Scientist: The target is the cell division protein SepF, from environmental samples, possibly a single domain of it: MIVHRAVLDDITGIPDILDWLSDGDIVILEMSRLLTAETELKMAVDKIQSFVEADMAGEVIRLGQSRLLLLPSTFDISEGESFAY

The starting binder is a nanobody, numbered sequentially along its chain: QVQLVESGGGLVQAGGSLRLSCAASGFINRLFTRGWYRQAPGKEREFVAAINLFGTSTYYADSVKGRFTISRDNAKNTVYLQMNSLKPEDTAVYYCAVSRRFIALTPSEYDYWGQGTQVTVSS

The two are predicted to dock like this:
């Protein structure tokens, strides 16, 4: 099981991301290069959500301002409390 | 278990301004689109504005475009609606909502709704 850190340059990178998830790996995906290309951003997120959430029962989760965390179905996310500091 | 709480409603004279806030509690990082809807007495709930996951795209009903601005502060899990140049026809209960969809423009696409906050614009 591998955690991949990747940058999505355009929608042609999506098949490789989906292959990693199919292998049971985790992906941290930087979306910042698509944030000014709304149509391509929508297409990319729609494809990722359809595969991850609908097809494999995984999770798509926002990380920070420009990233997505993609989890295969073998992982759950804990809804954490805020930590005291 | 997501909860949404609207605030900032009230009575204002025509031409005035209000800023609505919608604070979310619970884990909302899987919930992507934030939106505002409104409902006047005897009418169906209507779309007002929406903002996408990253804050890069905003959508407005024609009736509010140029007067209302939606924004979000992801660090505070809060979305805002700045309402300027208010008119009596803006009088309604304003609801915030959140969706798992990247873009959601219809009520059926939204997964959680707030209780609403009353906005009343007097002439």
């Amino acid at each position: 099981m591998i955690v991949h850190r990747a940058v999505l340059d355009d929608i042609t990178g999506i098949p490789d991301i989906l292959d990693w998830l199919s292998d049971g790996d985790i992906v941290i995906l930087e979306m910042s290069r698509l944030l000014t290309a709304e149509t391509e951003l929508k297409m990319a997120v729609d494809k990722i959500q359809s595969f991850v959430e609908a097809d494999m029962a995984g999770e798509v989760i926002r990380l920070g301002q420009s990233r997505l965390l993609l989890l295969p179905s073998t992982f759950d996310i804990s809804e954490g409390e805020s930590f005291a500091y | 278990q997501v909860q949404l709480v609207e605030s900032g409603g009230g009575l204002v004279q025509a031409g005035g301004s209000l800023r609505l806030s919608c604070a979310a509690s619970g884990f909302i990082n899987r919930l992507f689109t934030r939106g505002w809807y409104r409902q006047a007495p005897g009418k169906e709930r209507e779309f007002v504005a929406a903002i996408n996951l990253f804050g890069t795209s905003t959508y407005y009903a024609d009736s509010v475009k140029g007067r209302f601005t939606i924004s979000r502060d992801n660090a505070k899990n809060t979305v805002y609606l700045q309402m300027n140049s208010l008119k009596p026809e803006d009088t309604a209960v304003y609801y915030c909502a959140v969706s798992r969809r990247f873009i959601a423009l219809t009520p059926s696409e939204y997964d959680y709704w707030g209780q609403g906050t009353q906005v009343t614009v007097s002439s």

Where does it sit?

Colleague: Across a helix, strands and loops of the target. CDR1 lies against target Ile61, Arg62 and Glu79. CDR2 covers a greasy patch around target Met31, Leu35 and Leu68, and hydrogen-bonds to Glu38. CDR3 follows the target helix from Leu41 to Glu53. All structures and effects here are predictions from a model, not measurements, and real binding may differ.

Scientist: What do the binder substitutions Arg34→Glu, Leu53→Gln, Phe54→Leu and Thr56→Gly do together?

Colleague: They are predicted to improve binding, and this variant becomes the reference. In CDR2, Leu54 covers less than Phe did, keeping target Met31 and Ser66. Gln53 still rests against target Arg62, Gly56 gives up target Leu35, and position 34 makes no lasting contact either way. The backbones of binder Ile28 and Leu31 gain hydrogen bonds to Arg62, which may help, but no single substitution can take the credit.

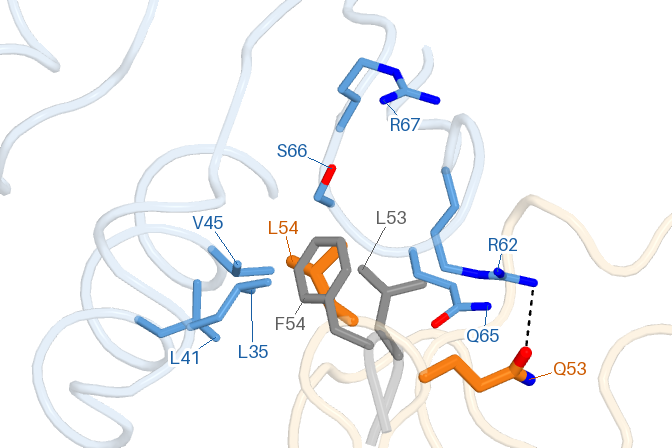
Phe54→Leu and Leu53→Gln near target Leu35, Arg62 and Ser66, with old side chains gray, new ones orange and target residues blue. In every panel, a dashed line is a polar contact in that particular model; only those that persist from model to model count as bonds in the text.

Scientist: And Arg30→Leu, Phe32→Asp, Leu54→Ile and Ser57→Phe?

Colleague: Predicted affinity falls. Binder Arg30 loses its salt bridges to target Glu59 and Glu79, while Asp32 trades ring contacts with target Arg62 and Leu68 for a salt bridge to Arg62. Ile54 and Phe57 find new contacts, apparently too little compensation.

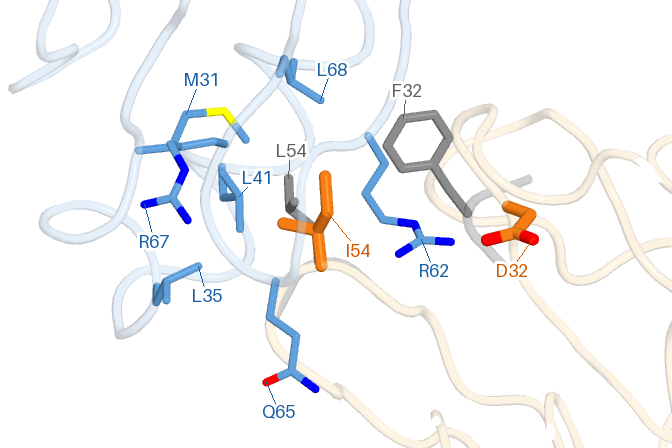
Leu54→Ile and Phe32→Asp near target Met31, Arg62 and Leu68.

Scientist: What about Leu54→Ser with Tyr59→His in CDR2?

Colleague: The variant ranks worse, and the model cannot place it reliably. In the reference, Leu54 touches target Met31 and Tyr59 hydrogen-bonds to target Glu38. Shorter side chains might weaken either contact.

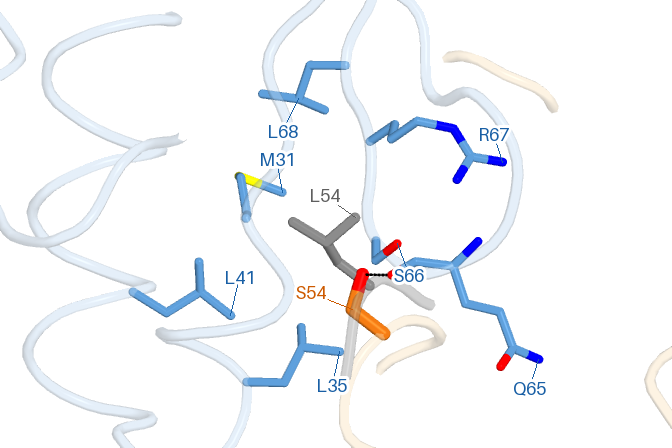
Leu54→Ser near target Met31, Leu35 and Ser66.

Scientist: Phe102→Leu alone, in CDR3?

Colleague: Predicted affinity rises sharply, making this the reference. Leucine keeps the hydrophobic contact with target Leu41 and Val45, and its backbone now hydrogen-bonds to target Lys42. Binder Arg101 also gains a hydrogen bond to target Gln49. The smaller side chain probably lets the loop settle better against the helix.

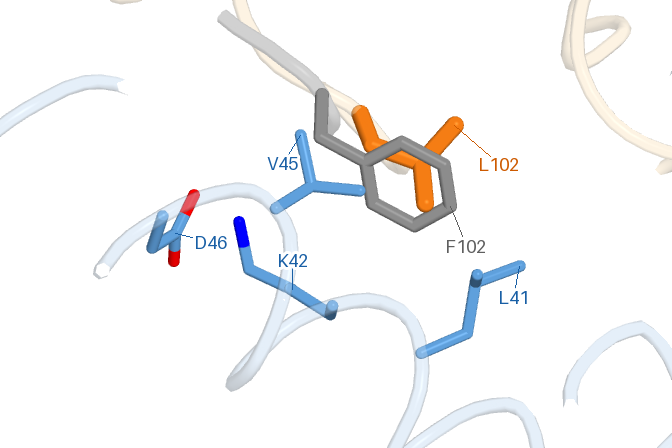
Phe102→Leu beside target Leu41, Lys42 and Val45.

Scientist: How about Asn29→Arg and Arg100→Gln?

Colleague: That is expected to be a much weaker binder. Arg29 keeps the backbone pairing with target Arg62 but loses asparagine's additional hydrogen bond. Gln100 cannot form the salt bridge to target Glu53, and the recently gained CDR3 bonds to target Lys42 and Gln49 disappear.

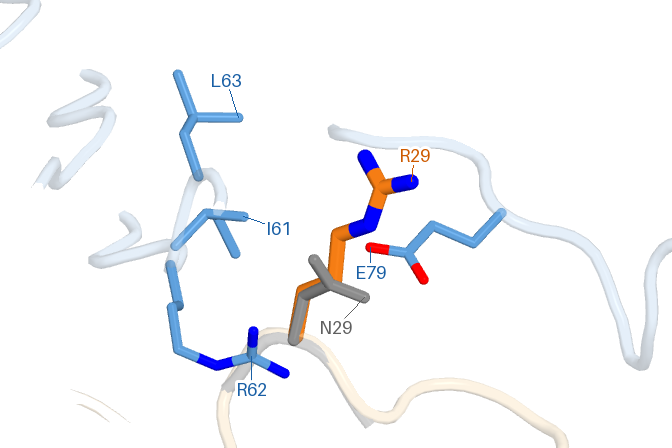
Asn29→Arg near target Ile61, Arg62 and Glu79.

Scientist: Take Arg30→Thr, Leu31→Met, Tyr59→Phe and Leu102→Gly.

Colleague: These are predicted to impair binding severely, leaving no trustworthy placement. They remove the charge that pairs with target Glu59, the hydroxyl facing target Glu38 and the side chain covering target Leu41 and Val45. Any of those losses could matter.

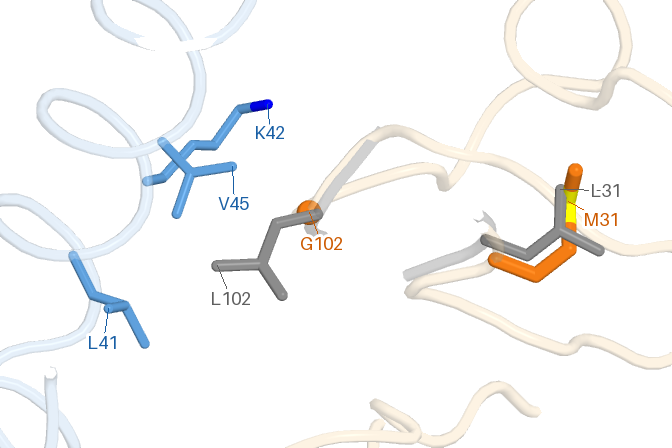
Leu102→Gly and Leu31→Met laid onto the reference pose, with target Leu41, Lys42 and Val45.

Scientist: What happens with Phe32→Val, Gln53→Glu, Gly55→Leu and Arg100→Lys?

Colleague: Predicted affinity drops steeply, and the binding mode is again uncertain. In the reference, Gly55 pairs backbones with target Gln65, perhaps using a shape that glycine adopts easily. Valine also offers less surface than Phe32 for target Arg62 and Leu68. Neither explanation is isolated.

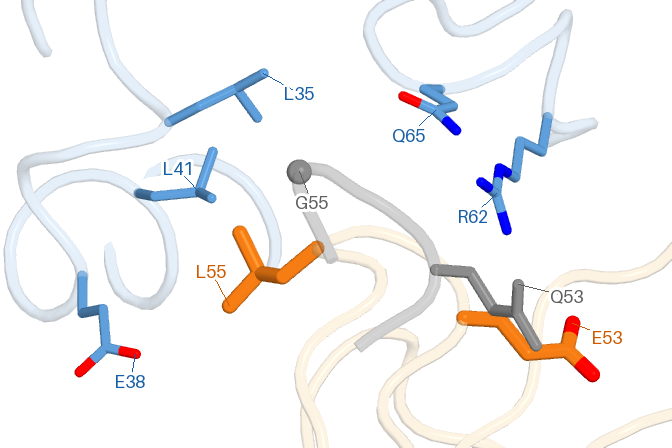
Gly55→Leu and Gln53→Glu near target Leu35, Arg62 and Gln65.

Scientist: And Phe27→Tyr with Leu54→Glu?

Colleague: It ranks far worse, with no dependable arrangement to inspect. Phe27 lies against target Ile61 and Ile77, and Leu54 now reaches target Leu41 and Leu68. Putting a hydroxyl and a charge into such greasy surroundings plausibly costs favorable interactions with water.

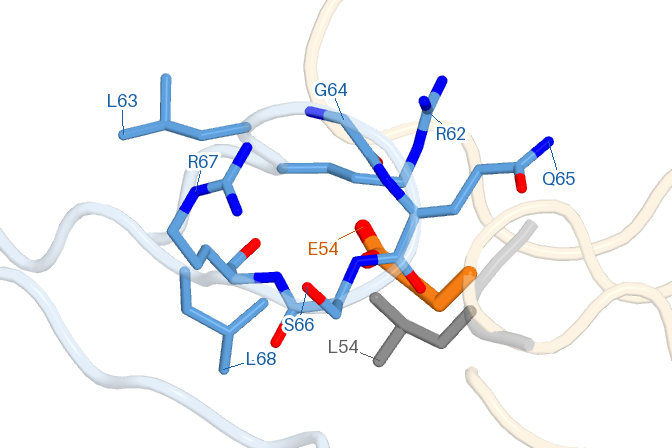
Leu54→Glu laid onto the reference pose, near target Arg62, Ser66 and Leu68.

Scientist: Consider Leu31→Phe, Tyr59→Phe, Leu102→Trp and Ile103→Leu.

Colleague: A much weaker binder is expected. Trp102 still contacts the target helix but lacks the backbone bond to Lys42, as Phe102 did, suggesting that large rings fit less well there. Phe59 cannot hydrogen-bond to target Glu38, and Leu103 loses hold of target Glu38 and Lys42. Phe31 keeps its backbone bond.

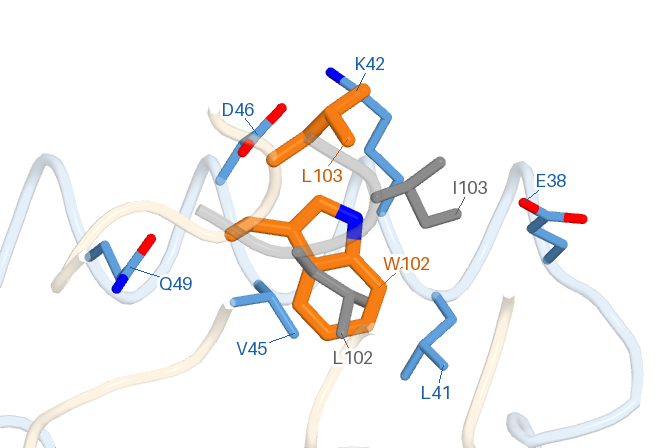
Leu102→Trp and Ile103→Leu near target Glu38, Leu41, Lys42 and Val45.

Scientist: What of Phe27→Lys, Ile28→Val, Gly55→Asp and Arg101→Leu?

Colleague: They are predicted to impair binding greatly. Lys27 abandons target Ile61, Ile77 and Glu79. Asp55 loses the backbone pairing with target Gln65 and lies against hydrophobic Leu35 and Leu41, while Leu101 drops the bond to target Gln49. Val28 does gain a backbone bond to target Arg62.

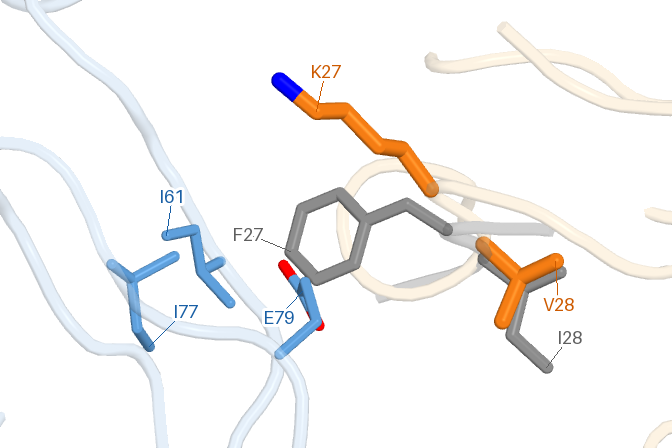
Phe27→Lys and Ile28→Val near target Ile61, Ile77 and Glu79.

Scientist: Phe32→Glu by itself?

Colleague: Predicted affinity falls. Glutamate forms a salt bridge with target Arg62 but leaves target Leu68. The binder shifts, and its Asn29 loses its hydrogen bonds to the Arg62 backbone. The ring seems to seat CDR1 in a way that a complementary charge cannot.

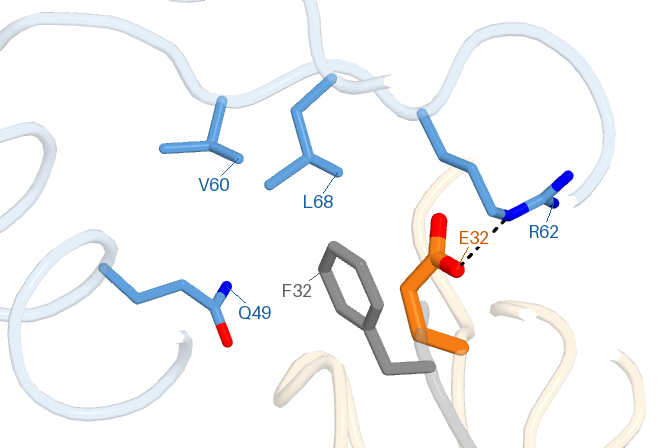
Phe32→Glu near target Val60, Arg62 and Leu68.

Scientist: Ile103→Glu and Pro107→Glu, both in CDR3?

Colleague: This is expected to be a stronger binder, and it becomes the reference. Glu103 stays against target Lys42 and leaves target Glu38, while position 107 makes no lasting contact before or after. Binder Arg30 regains its salt bridge to target Glu79, though Tyr59 loses its bond to Glu38. Negative charge near Lys42 may help, but no salt bridge appears there, so the contacts don't fully explain the gain.

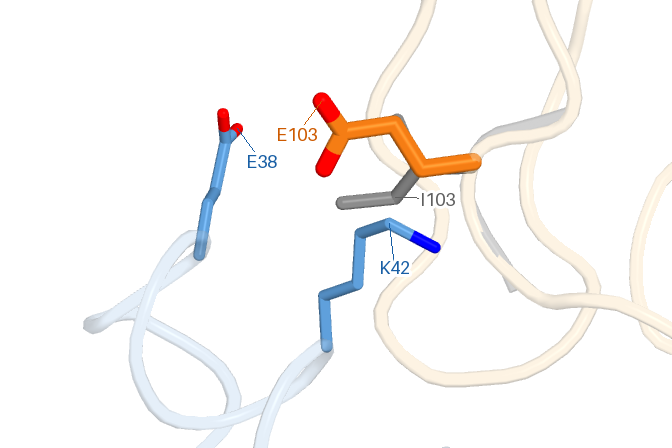
Ile103→Glu beside target Glu38 and Lys42.

Scientist: How do Ile28→Asp and Glu103→Asp fare?

Colleague: Far worse in the ranking. Asp28 loses the backbone bond to target Arg62 and sits near target Glu79, where like charges probably repel. Binder Phe27 also slips off target Ile61. Asp103 still touches target Lys42, so the visible damage is in CDR1.

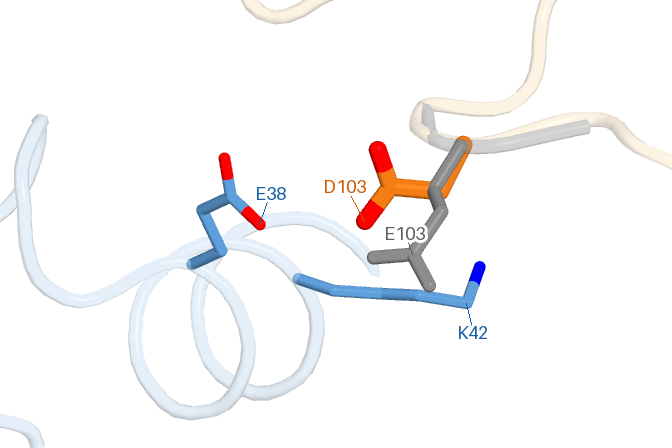
Glu103→Asp beside target Glu38 and Lys42.

Scientist: And Ile28→Leu, Arg30→Asp, Gly55→Ser and Arg101→Asp?

Colleague: Predicted affinity falls a long way. Reversing the charge at 30 removes the salt bridges to target Glu59 and Glu79, and Asp101 loses target Gln49. Ser55 exchanges the backbone pairing with target Gln65 for a bond to target Glu38. Leu28 preserves its backbone bond.

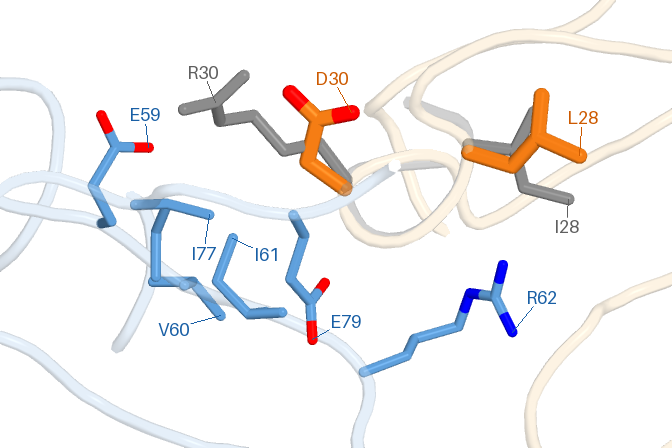
Arg30→Asp and Ile28→Leu near target Glu59, Arg62 and Glu79.

Scientist: What about Arg30→Trp, Leu54→Ile, Arg100→Trp and Glu103→Asp?

Colleague: The set is predicted to impair binding markedly. Trp30 replaces its salt bridges with a hydrogen bond to target Glu59 and hydrophobic contacts. Ile54 leaves target Gln65 and Ser66, while Trp100 keeps the backbone bond to target Gln49. Asp103 gains a salt bridge to target Lys42, but binder Leu102 loses its own bond to that lysine and its contact with target Leu41.

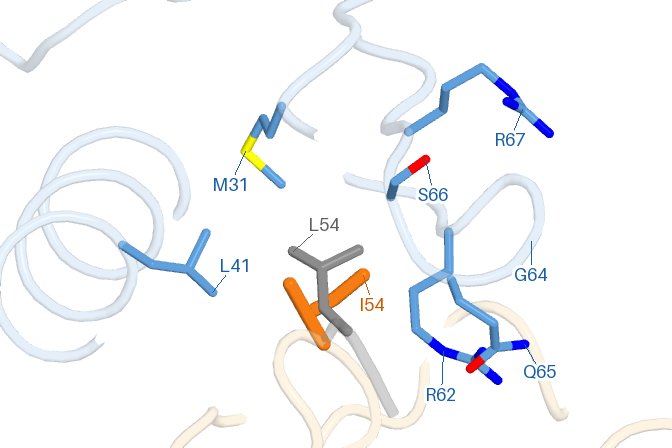
Leu54→Ile near target Leu41, Arg62, Gln65 and Ser66.

Scientist: Suppose Phe32→Glu comes with Ser57→Lys.

Colleague: The variant ranks much worse. Both form salt bridges, Glu32 to target Arg62 and Lys57 to target Glu38. However, the ring's contacts with target Val45 and Leu68 vanish, along with the backbone bonds from binder Ile28 and Leu31 to Arg62. Charge pairs again seem a poor trade for that fit.

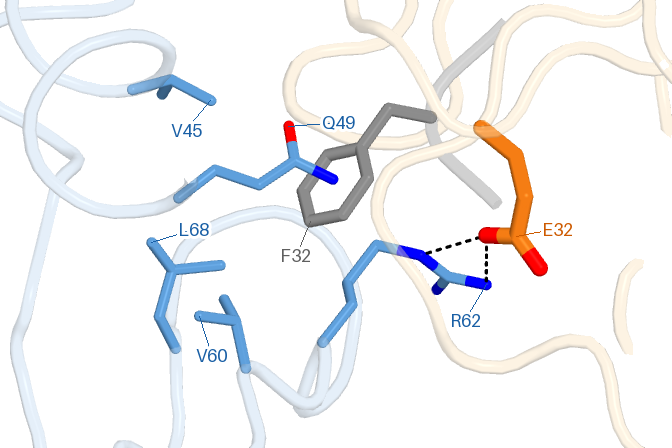
Phe32→Glu near target Val45, Arg62 and Leu68.

Scientist: Phe32→His with Leu54→Phe?

Colleague: Expect a considerably weaker binder. Phe54 spreads over much more of the target, including Met31 and Leu68, and His32 hydrogen-bonds to target Arg62. Yet His32 leaves target Val45 and Leu68, and binder Ile28 and Asn29 lose their backbone bonds to Arg62. A broader CDR2 footprint apparently cannot offset a disturbed CDR1.

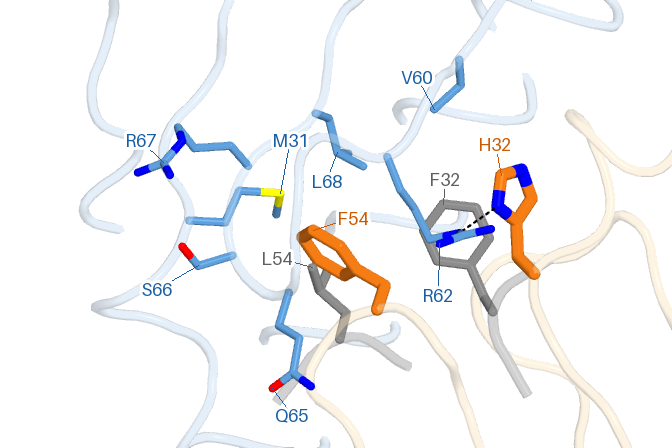
Leu54→Phe and Phe32→His near target Met31, Arg62 and Leu68.

Scientist: What about Phe27→Tyr, Leu31→Val, Phe32→Tyr and Arg101→Asn?

Colleague: Predicted affinity declines. Tyr27 loses target Ile61, and the shorter Asn101 only grazes target Gln49. Tyr32 adds a hydrogen bond to the target Val60 backbone but gives up Val45. Val31 keeps its backbone bond, so small losses at the other positions may add up.

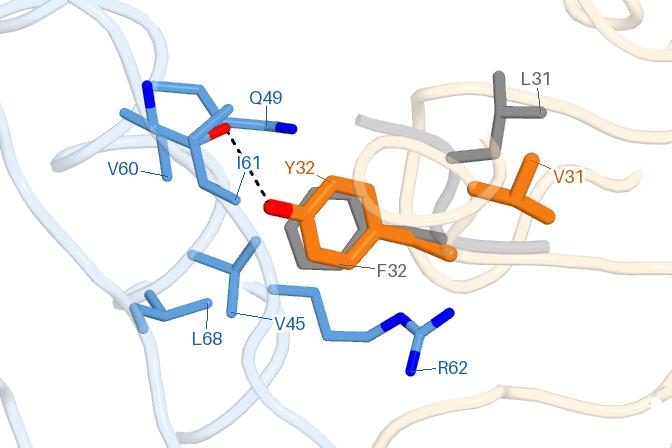
Phe32→Tyr and Leu31→Val near target Val45, Val60 and Arg62.

Scientist: And Asn52→Ile, Gln53→Trp, Thr106→Glu and Ser108→Glu?

Colleague: That ranks far worse. Only Trp53 touches the target steadily, adding Gln65 to its Arg62 contact. Binder Ile28 loses its bond to Arg62, and Leu102 leaves target Leu41. The bulky ring may nudge the loops, though the other substitutions could alter their shape too.

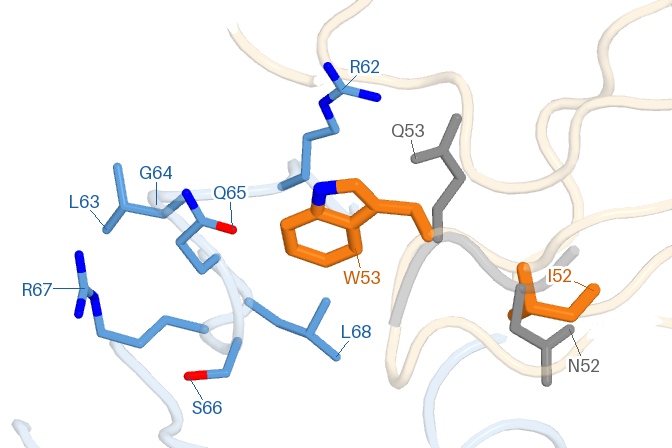
Gln53→Trp and Asn52→Ile near target Arg62, Gln65 and Ser66.

Scientist: Which design comes out best overall?

Colleague: The reference carrying Arg34→Glu, Leu53→Gln, Phe54→Leu, Thr56→Gly, Phe102→Leu, Ile103→Glu and Pro107→Glu. It ranks far better than the start, and its interface is predicted with confidence. Its sequence is: QVQLVESGGGLVQAGGSLRLSCAASGFINRLFTEGWYRQAPGKEREFVAAINQLGGSTYYADSVKGRFTISRDNAKNTVYLQMNSLKPEDTAVYYCAVSRRLEALTESEYDYWGQGTQVTVSS

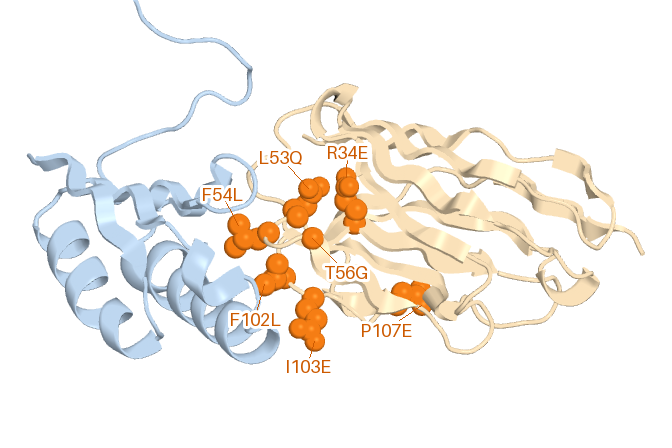
The final complex, with the target pale blue, the binder pale orange and side chains that differ from the start as orange spheres.

Scientist: So what does this target want from a binder?

Colleague: The predictions favor a CDR1 whose backbone hydrogen-bonds to target Arg62 through positions 28, 29 and 31. Around it, they favor Phe27 against target Ile61 and Ile77, Arg30 between target Glu59 and Glu79, and Phe32 over target Val45, Arg62 and Leu68. In CDR2, the best design has Leu54 against target Gln65 and Ser66, Gly55 pairing with the Gln65 backbone, and Ser57 bonding to target Glu38. In CDR3, a medium-sized hydrophobic Leu102 suits target Leu41 and Val45, with Arg100 and Arg101 holding target Gln49 and Glu103 beside target Lys42.

The predictions argue against large rings at 102, acids at 28, 30 or 32, polar residues at 54, and replacing Gly55. Only the preferences for leucine over phenylalanine at 102 and phenylalanine over glutamate at 32 come from single substitutions, so the rest are less certain. Above all, they disfavor gaining a salt bridge or extra surface at the expense of the backbone hydrogen bonds that seem to seat the loops.